Reading a nanobody interface with a BRO1 domain-containing protein

The target, a BRO1 domain-containing protein from Heracleum sosnowskyi: MLLHLRSSSQHVRTDSEEATAPSNVASLNEHTEINWHHVQFKTTLFLAEACGRYAAQLYDKKEFGEEIAWLKKGIDALHEARKSFSKGTAHQILDAFNTSESNLKYKLERAMKENDQVYRMRVPDKEMDFPESFLALEGH

The starting nanobody, numbered sequentially along its chain: EVQLVESGGGLVQAGGSLGLSCSASGLSFSINPVGWYRQAPGKQREFVARILITGRTDYADTVKGRFTISRDNAKNTVYLQMNSLKPEDTAVYYCSSVDSRGNEYWGQGTLVTVSS

Structure prediction before any mutation:
Amino acid sequence: MLLHLRSSSQHVRTDSEEATAPSNVASLNEHTEINWHHVQFKTTLFLAEACGRYAAQLYDKKEFGEEIAWLKKGIDALHEARKSFSKGTAHQILDAFNTSESNLKYKLERAMKENDQVYRMRVPDKEMDFPESFLALEGH
Amino acid sequence: EVQLVESGGGLVQAGGSLGLSCSASGLSFSINPVGWYRQAPGKQREFVARILITGRTDYADTVKGRFTISRDNAKNTVYLQMNSLKPEDTAVYYCSSVDSRGNEYWGQGTLVTVSS
């Protein structure tokens, strides 16, 4: 019976998520899938906003090429998660994605303009990870 | 108004090469991802390649090593270089992008025919 339930690697968990034993198969399968997508979307929003906050630190350090790279990373993360959107995706999630993406794009366009006109720094194109010190602060 | 326009399709012999391009107006490829898709007659449209705003690229397994996607932000244009073409690559090729609100945009398509 539980073999129809996805506890697969296809979903992402947050620290706030807690697995709950379900009471019936049909309701369980639908409820569990909705919960995994909701958690995945909130995790992506957190990561995208973290990219924006880290980019602001890079700006303060005058690391303008890296600022651009991190803003792009945040926007790409949002686009990757949108592939899982469906008609059942909560309106609040859709609005949050649209708002986050618009804010990051606004910052990116300003950063690219300033870099093209003034700083002319190289924009890194390699994969990047958050520093541990930044992750500790974002961990709350 | 957003418009995407593909070009560069045509007839080519198996083993040959062809370059496609997709130009956009009303949508910036420097801040929106772009993908190529293809549809052979009687088949479902399938993913071919995409380029994200970071420059990261993804390819369908069937084209890896033969096709290369690239972007020229100054021209607002994305390219698909297709090498070692096979008859099964025959299809209408579409470019597609998405804006911040999740709206999808598609070009009219360009036909690629690969003859034996």
């Amino acid at each position: 019976m539980l073999l129809h339930l996805r506890s697969s690697s296809q979903h992402v968990r947050t620290d706030s998520e807690e697995a709950t034993a379900p009471s019936n198969v049909a309701s369980l399968n639908e409820h569990t899938e909705i919960n995994w997508h909701h958690v995945q979307f909130k995790t992506t929003l957190f990561l995208a906003e973290a990219c924006g906050r880290y980019a602001a630190q890079l700006y303060d350090k005058k690391e303008f090429g890296e600022e651009i790279a991190w803003l792009k990373k945040g926007i790409d993360a949002l686009h990757e998660a949108r592939k899982s959107f469906s008609k059942g995706t909560a309106h609040q999630i859709l609005d949050a994605f649209n708002t986050s993406e618009s804010n990051l794009k606004y910052k990116l366009e300003r950063a690219m303009k300033e870099n093209d006109q003034v700083y002319r720094m190289r924009v890194p194109d390699k994969e990047m990870d958050f520093p541990e010190s930044f992750l500790a602060l974002e961990g709350h | 108004e957003v418009q995407l326009v593909e070009s560069g399709g045509g007839l080519v012999q198996a083993g040959g090469s062809l370059g496609l391009s997709c130009s956009a107006s009303g949508l910036s490829f420097s801040i929106n991802p772009v993908g190529w898709y293809r549809q052979a007659p009687g088949k479902q449209r399938e993913f071919v390649a995409r380029i994200l705003i970071t420059g990261r690229t993804d390819y369908a397994d069937t084209v890896k090593g033969r096709f290369t996607i690239s972007r020229d932000n100054a021209k607002n244009t994305v390219y698909l270089q297709m090498n070692s073409l096979k008859p099964e690559d025959t299809a209408v090729y579409y470019c597609s992008s998405v804006d911040s609100r999740g709206n999808e945009y598609w070009g009219q398509g360009t036909l690629v025919t690969v003859s034996s």

The site lies mainly on two helical stretches of the target, K72 to K83 and N98 to M112, which mix charged side chains with hydrophobic ones. The nanobody's CDR2 faces the first, while CDR1 and CDR3 touch both. All structures and binding effects here are computed, not measured. Each variant is compared with the template, the best design up to that point.

Relative to the starting template, is the I31T/I53L variant predicted to bind more tightly or more loosely? Neither, so the template stays. In CDR1, threonine keeps the backbone hydrogen bond to target K105 but rests against L108 instead of K105 and E109. In CDR2, leucine reproduces isoleucine's contacts with target K72 and I75 and its backbone bond to D76.

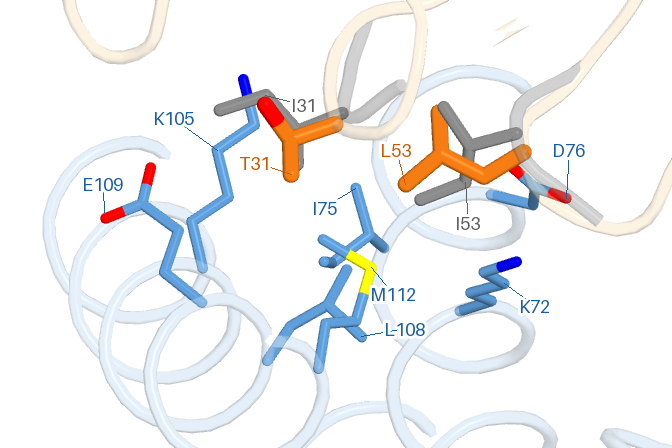
I31T and I53L near target K72, I75, D76, K105, L108 and E109, with old side chains gray, new ones orange and target residues blue. Throughout, dashed lines are the polar contacts of just the one model drawn; the discussion ignores those that don't recur across predictions.

Where does the I31L/R50W variant land relative to the template? Above it in predicted binding, and it becomes the template. Leucine 31 adds target L108 to isoleucine's contacts. In CDR2, tryptophan removes a positive charge close to target K83 and lies against K83, L3 and H4. The pose shifts, bringing binder Y37 and E104 to the target's N-terminus. Better hydrophobic contact and less repulsion may both contribute.

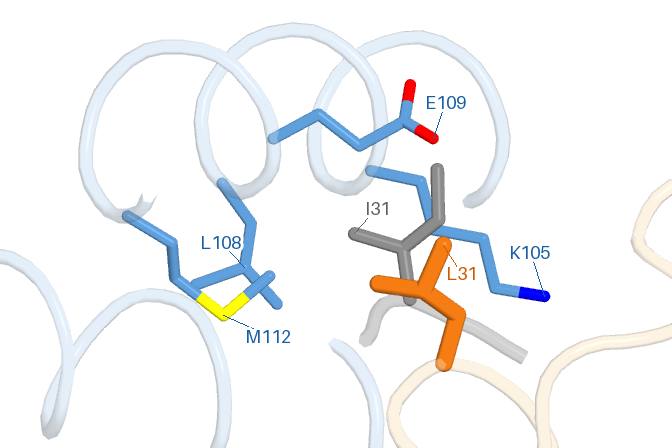
I31L beside target K105, L108, E109 and M112.

How would binding shift if the binder took on L31T and E104L? It is predicted to weaken sharply, and no reliable pose emerges. The template's L31 touches target K105, L108 and E109, while its CDR3 residue E104 meets M1 and L2 and hydrogen-bonds to the L2 backbone. Leucine cannot form that side-chain bond. Threonine 31 was tolerated earlier, which casts suspicion on E104L, though the template has since changed.

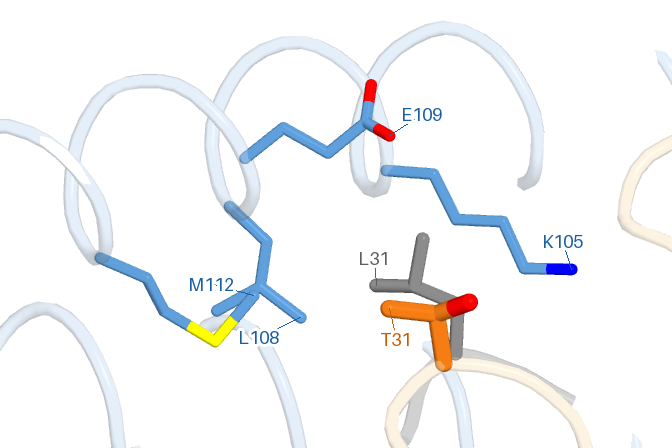
L31T laid onto the template's pose, near target K105, L108, E109 and M112.

Is L31V with R56L likely to hurt the interaction? Yes, the predicted loss is large, and the binder's placement becomes uncertain. Valine has less reach toward target L108 than leucine. In CDR2, R56L removes a salt bridge, which in this template is with target E127. Either change could be responsible.

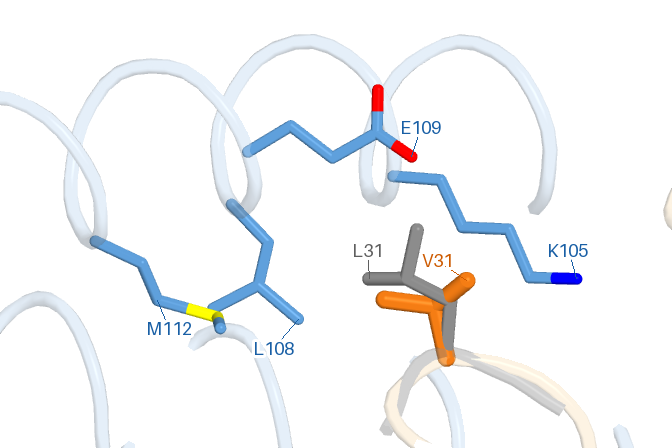
L31V beside target K105, L108, E109 and M112.

Is the T54S/D58S variant a tighter or a looser binder than the template? Tighter, by prediction, and both CDR2 mutations carry forward. Serine 54 gives up threonine's packing against target K72 and D76 but keeps the backbone and side-chain hydrogen bonds to D76, suggesting that the hydroxyl matters more than the methyl. Serine 58 only grazes target K83, where aspartate formed a salt bridge. The pose shifts and binder E104 loses contact with target M1. These losses do not explain the gain.

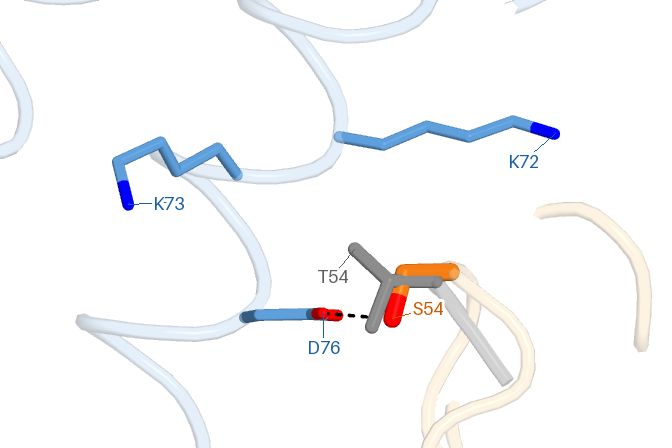
T54S beside target K72, K73 and D76.

Where does the W50Q variant land? Above the template in predicted binding, so it takes over. Tryptophan by now only leans against target K83, whereas glutamine, in a shifted pose, hydrogen-bonds to both E80 and K83. A neutral amide can donate to the acid and accept from the amine, which probably suits this charged pair better than an aromatic ring or the original arginine.

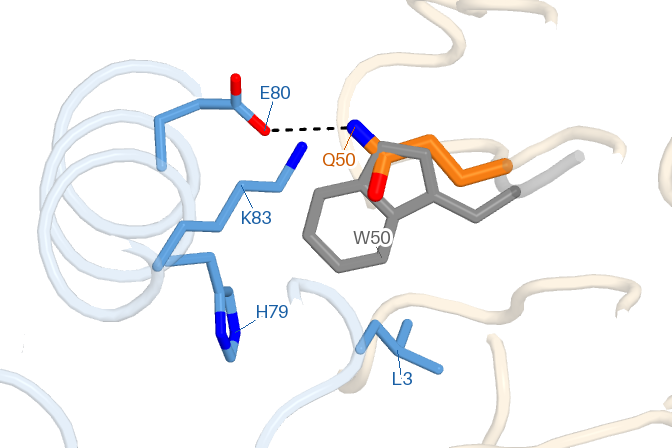
W50Q among target L3, H79, E80 and K83.

How would binding respond to S100N with E104L? It would likely weaken greatly, with no dependable pose. In the template's CDR3, S100 makes a backbone hydrogen bond to target R82, touches E101 and hydrogen-bonds to K105, and the larger asparagine may not fit there. Binder E104 lies against target M1 and L2. E104L has now appeared in two large losses, but never alone.

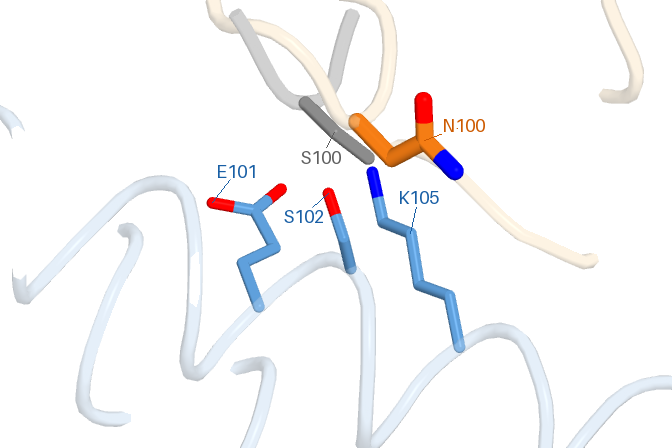
S100N laid onto the template's pose, near target E101, S102 and K105.

Is R56G with R101Y likely to hurt the interaction? No, predicted binding stays about the same, and the template is kept. Binder R56 has no stable partner in this template, and glycine finds none. In CDR3, tyrosine 101 settles against target N98, which arginine only brushed, without any overall benefit.

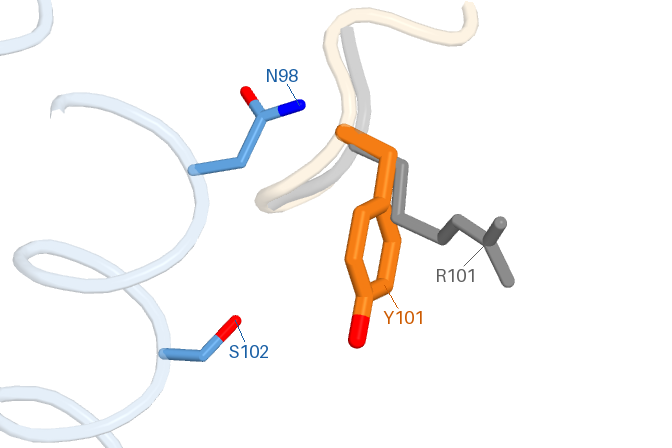
R101Y beside target N98 and S102.

Does the V34A/I53L variant bind more tightly or more loosely than the template? More tightly, according to the prediction, and it becomes the template. Neither valine nor alanine at CDR1 position 34 makes lasting contact with the target, and leucine 53 keeps the same partners, target K72, I75 and D76. The pose shifts, so a subtle reseating of the loops is possible, but the contacts single out neither mutation.

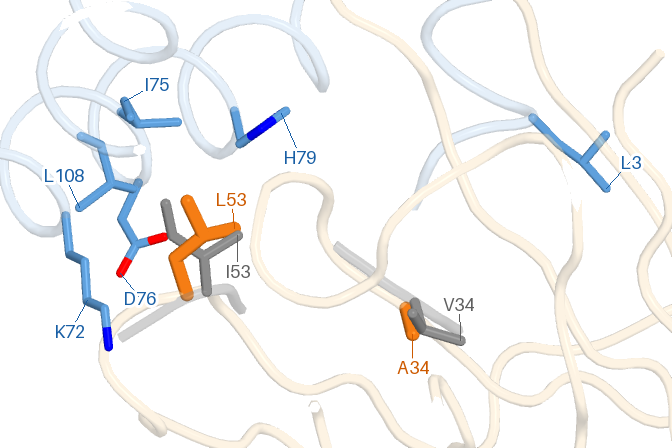
I53L and V34A, with target L3, K72, I75, D76, H79 and L108.

Where does the L31E/S54R variant land? Far below the template in predicted binding, without a trustworthy pose. Binder L31 now nestles against target L108, E109 and M112, so glutamate would bring a charge next to two hydrophobic residues and another acid. Arginine 54 might seem a match for target D76, but it replaces a small hydroxyl already bonded there with a much longer side chain. Both changes are plausible causes.

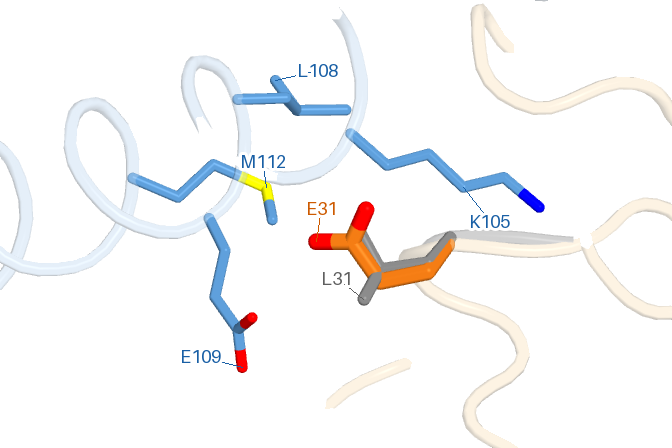
L31E laid onto the template's pose, near target K105, L108, E109 and M112.

What would P33Q with L53W do to binding? It would probably weaken it severely, and the complex cannot be modelled with confidence. In CDR1, P33 sits against target H79, and glutamine gives up its rigid ring. Tryptophan may be too bulky for leucine's place beside target K72 and I75.

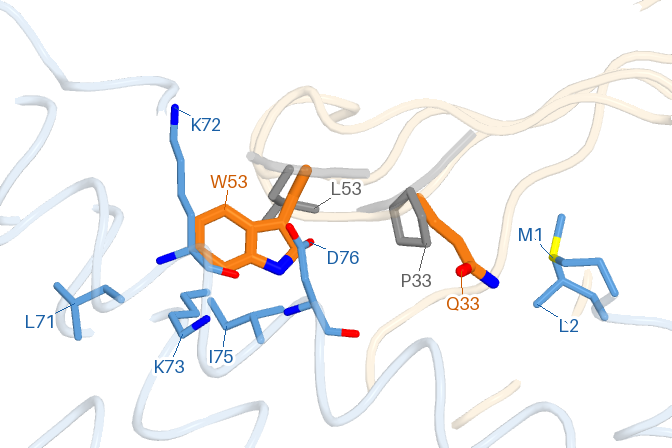
L53W and P33Q laid onto the template's pose, near target M1, L2, K72, I75 and D76.

Is L31F with P33S likely to hurt the interaction? Yes, predicted binding falls steeply. Phenylalanine keeps all of leucine's partners, but serine hardly reaches target H79. The pose shifts and binder S100 loses its hydrogen bond to target K105, while binder V98 gains contact with target L3. Losing the proline or enlarging residue 31 may unseat the loop.

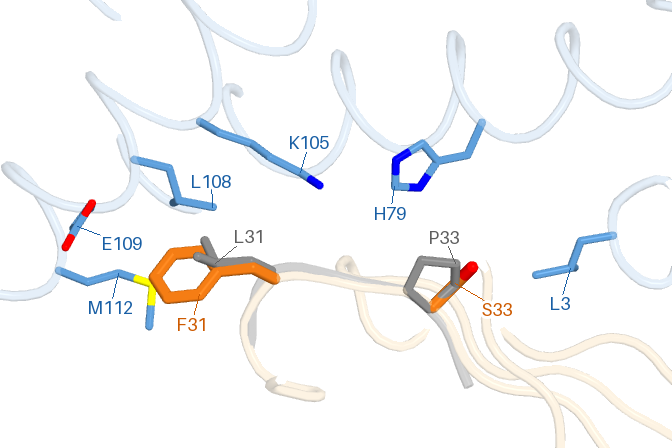
L31F and P33S near target L3, H79, K105, L108, E109 and M112.

Is the L53Y variant a tighter or a looser binder? Much looser, in the prediction, with no credible pose. This mutation stands alone, so the loss belongs to position 53. A broad, stiff ring probably cannot occupy leucine's spot against target K72 and I75 while leaving the backbone bonded to D76.

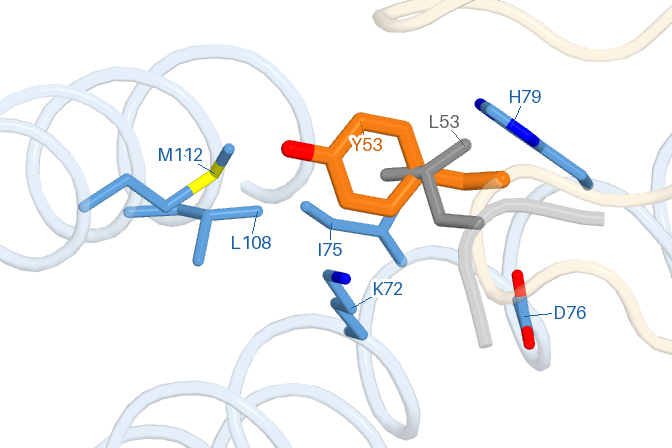
L53Y among target K72, I75, D76, H79, L108 and M112.

Where does the R56K variant land? On par with the template in predicted binding, so it is not adopted. Arginine here lies near the like-charged target K73, while lysine, in a shifted pose, has no consistent partner. Position 56 appears to contribute little in this template.

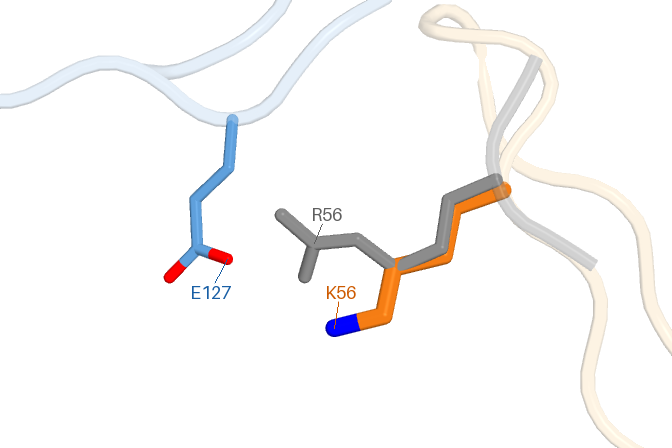
R56K with target E127.

How would binding shift with L53M? It is expected to weaken greatly. Methionine still touches target K72 and I75, keeps the backbone bond to D76 and even adds packing against it, but binder S100 loses its hydrogen bond to target K105. The local contacts do not explain so large a drop. Since isoleucine and leucine are both tolerated, a compact, branched shape may matter more than hydrophobicity alone.

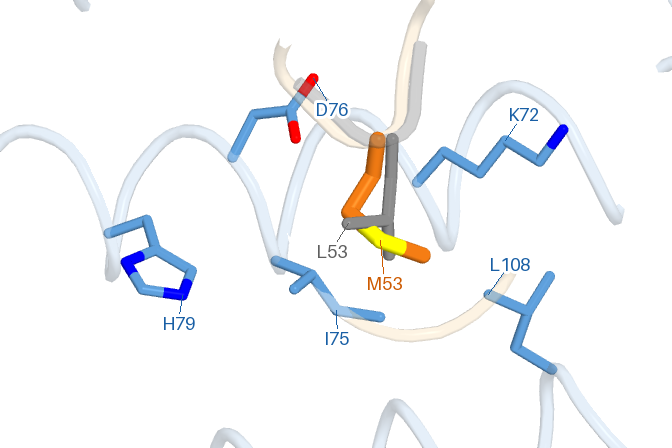
L53M among target K72, I75, D76, H79 and L108.

Is R101T likely to hurt the interaction? No, it probably stays about the same, and the template remains. Arginine and threonine both merely skim target R82 and N98. Together with the earlier tyrosine, this suggests a tolerant position at the rim of the interface.

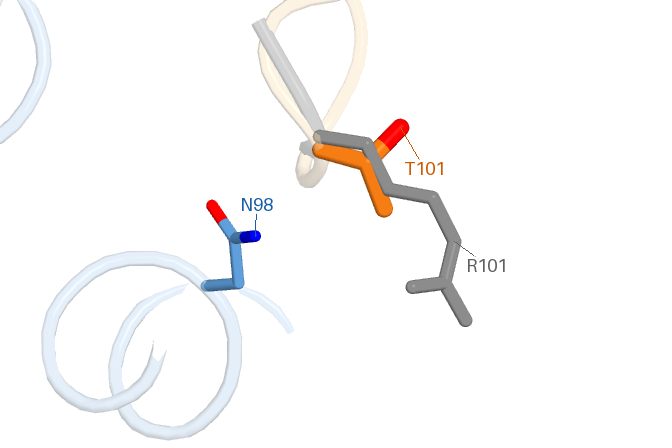
R101T beside target N98.

Does the L53Q/S100K variant bind more tightly or more loosely? Far more loosely, by prediction, and its pose is unresolved. Glutamine puts a polar group where leucine meets target I75. Lysine 100 could pair with target E101, but it removes serine's hydroxyl and brings a positive charge near target R82 and K105. Either could account for the loss.

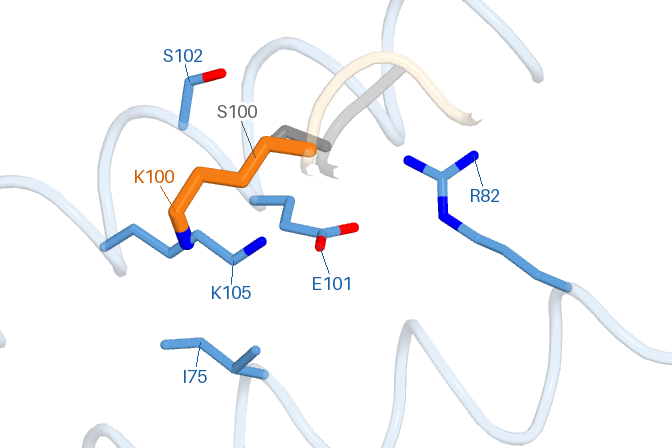
S100K laid onto the template's pose, near target I75, R82, E101, S102 and K105.

The best design overall is the template reached with V34A/I53L: EVQLVESGGGLVQAGGSLGLSCSASGLSFSLNPAGWYRQAPGKQREFVAQILLSGRTSYADTVKGRFTISRDNAKNTVYLQMNSLKPEDTAVYYCSSVDSRGNEYWGQGTLVTVSS

It carries I31L, V34A, R50Q, I53L, T54S and D58S. Its predicted binding is far better than that of the starting nanobody, and its interface is modelled with confidence.

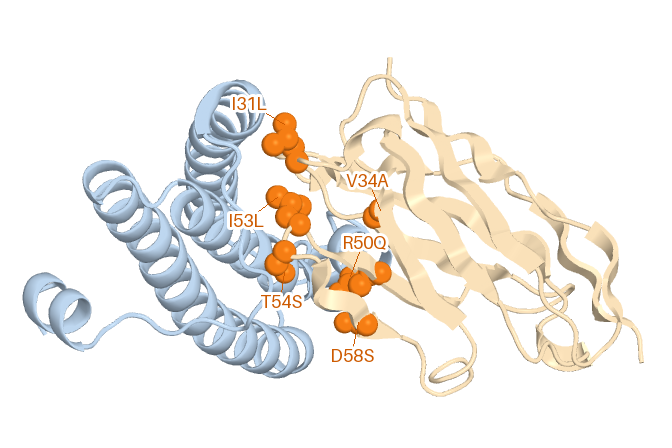
The whole final complex, with the target pale blue, the binder pale orange and side chains that differ from the start as orange spheres.

The predictions favor a compact, branched hydrophobic residue at binder position 53, against target K72 and I75, and a neutral hydrogen-bonding glutamine at 50, between target E80 and K83. Single mutations support both choices. On the less direct evidence of paired mutations, they also favor leucine at 31 against target L108 and M112, proline at 33 against H79, a small hydroxyl at 54 for D76, and serine at 100 among R82, E101 and K105. Binder N32 bonds to target K105 and binder L52 lies against D76 and E80, though neither was varied. Positions 56 and 101 look permissive in the later templates. The predictions argue most clearly against tyrosine or methionine at 53, and more tentatively against charge at 31, long charged side chains at 54 or 100, and replacing P33 or E104.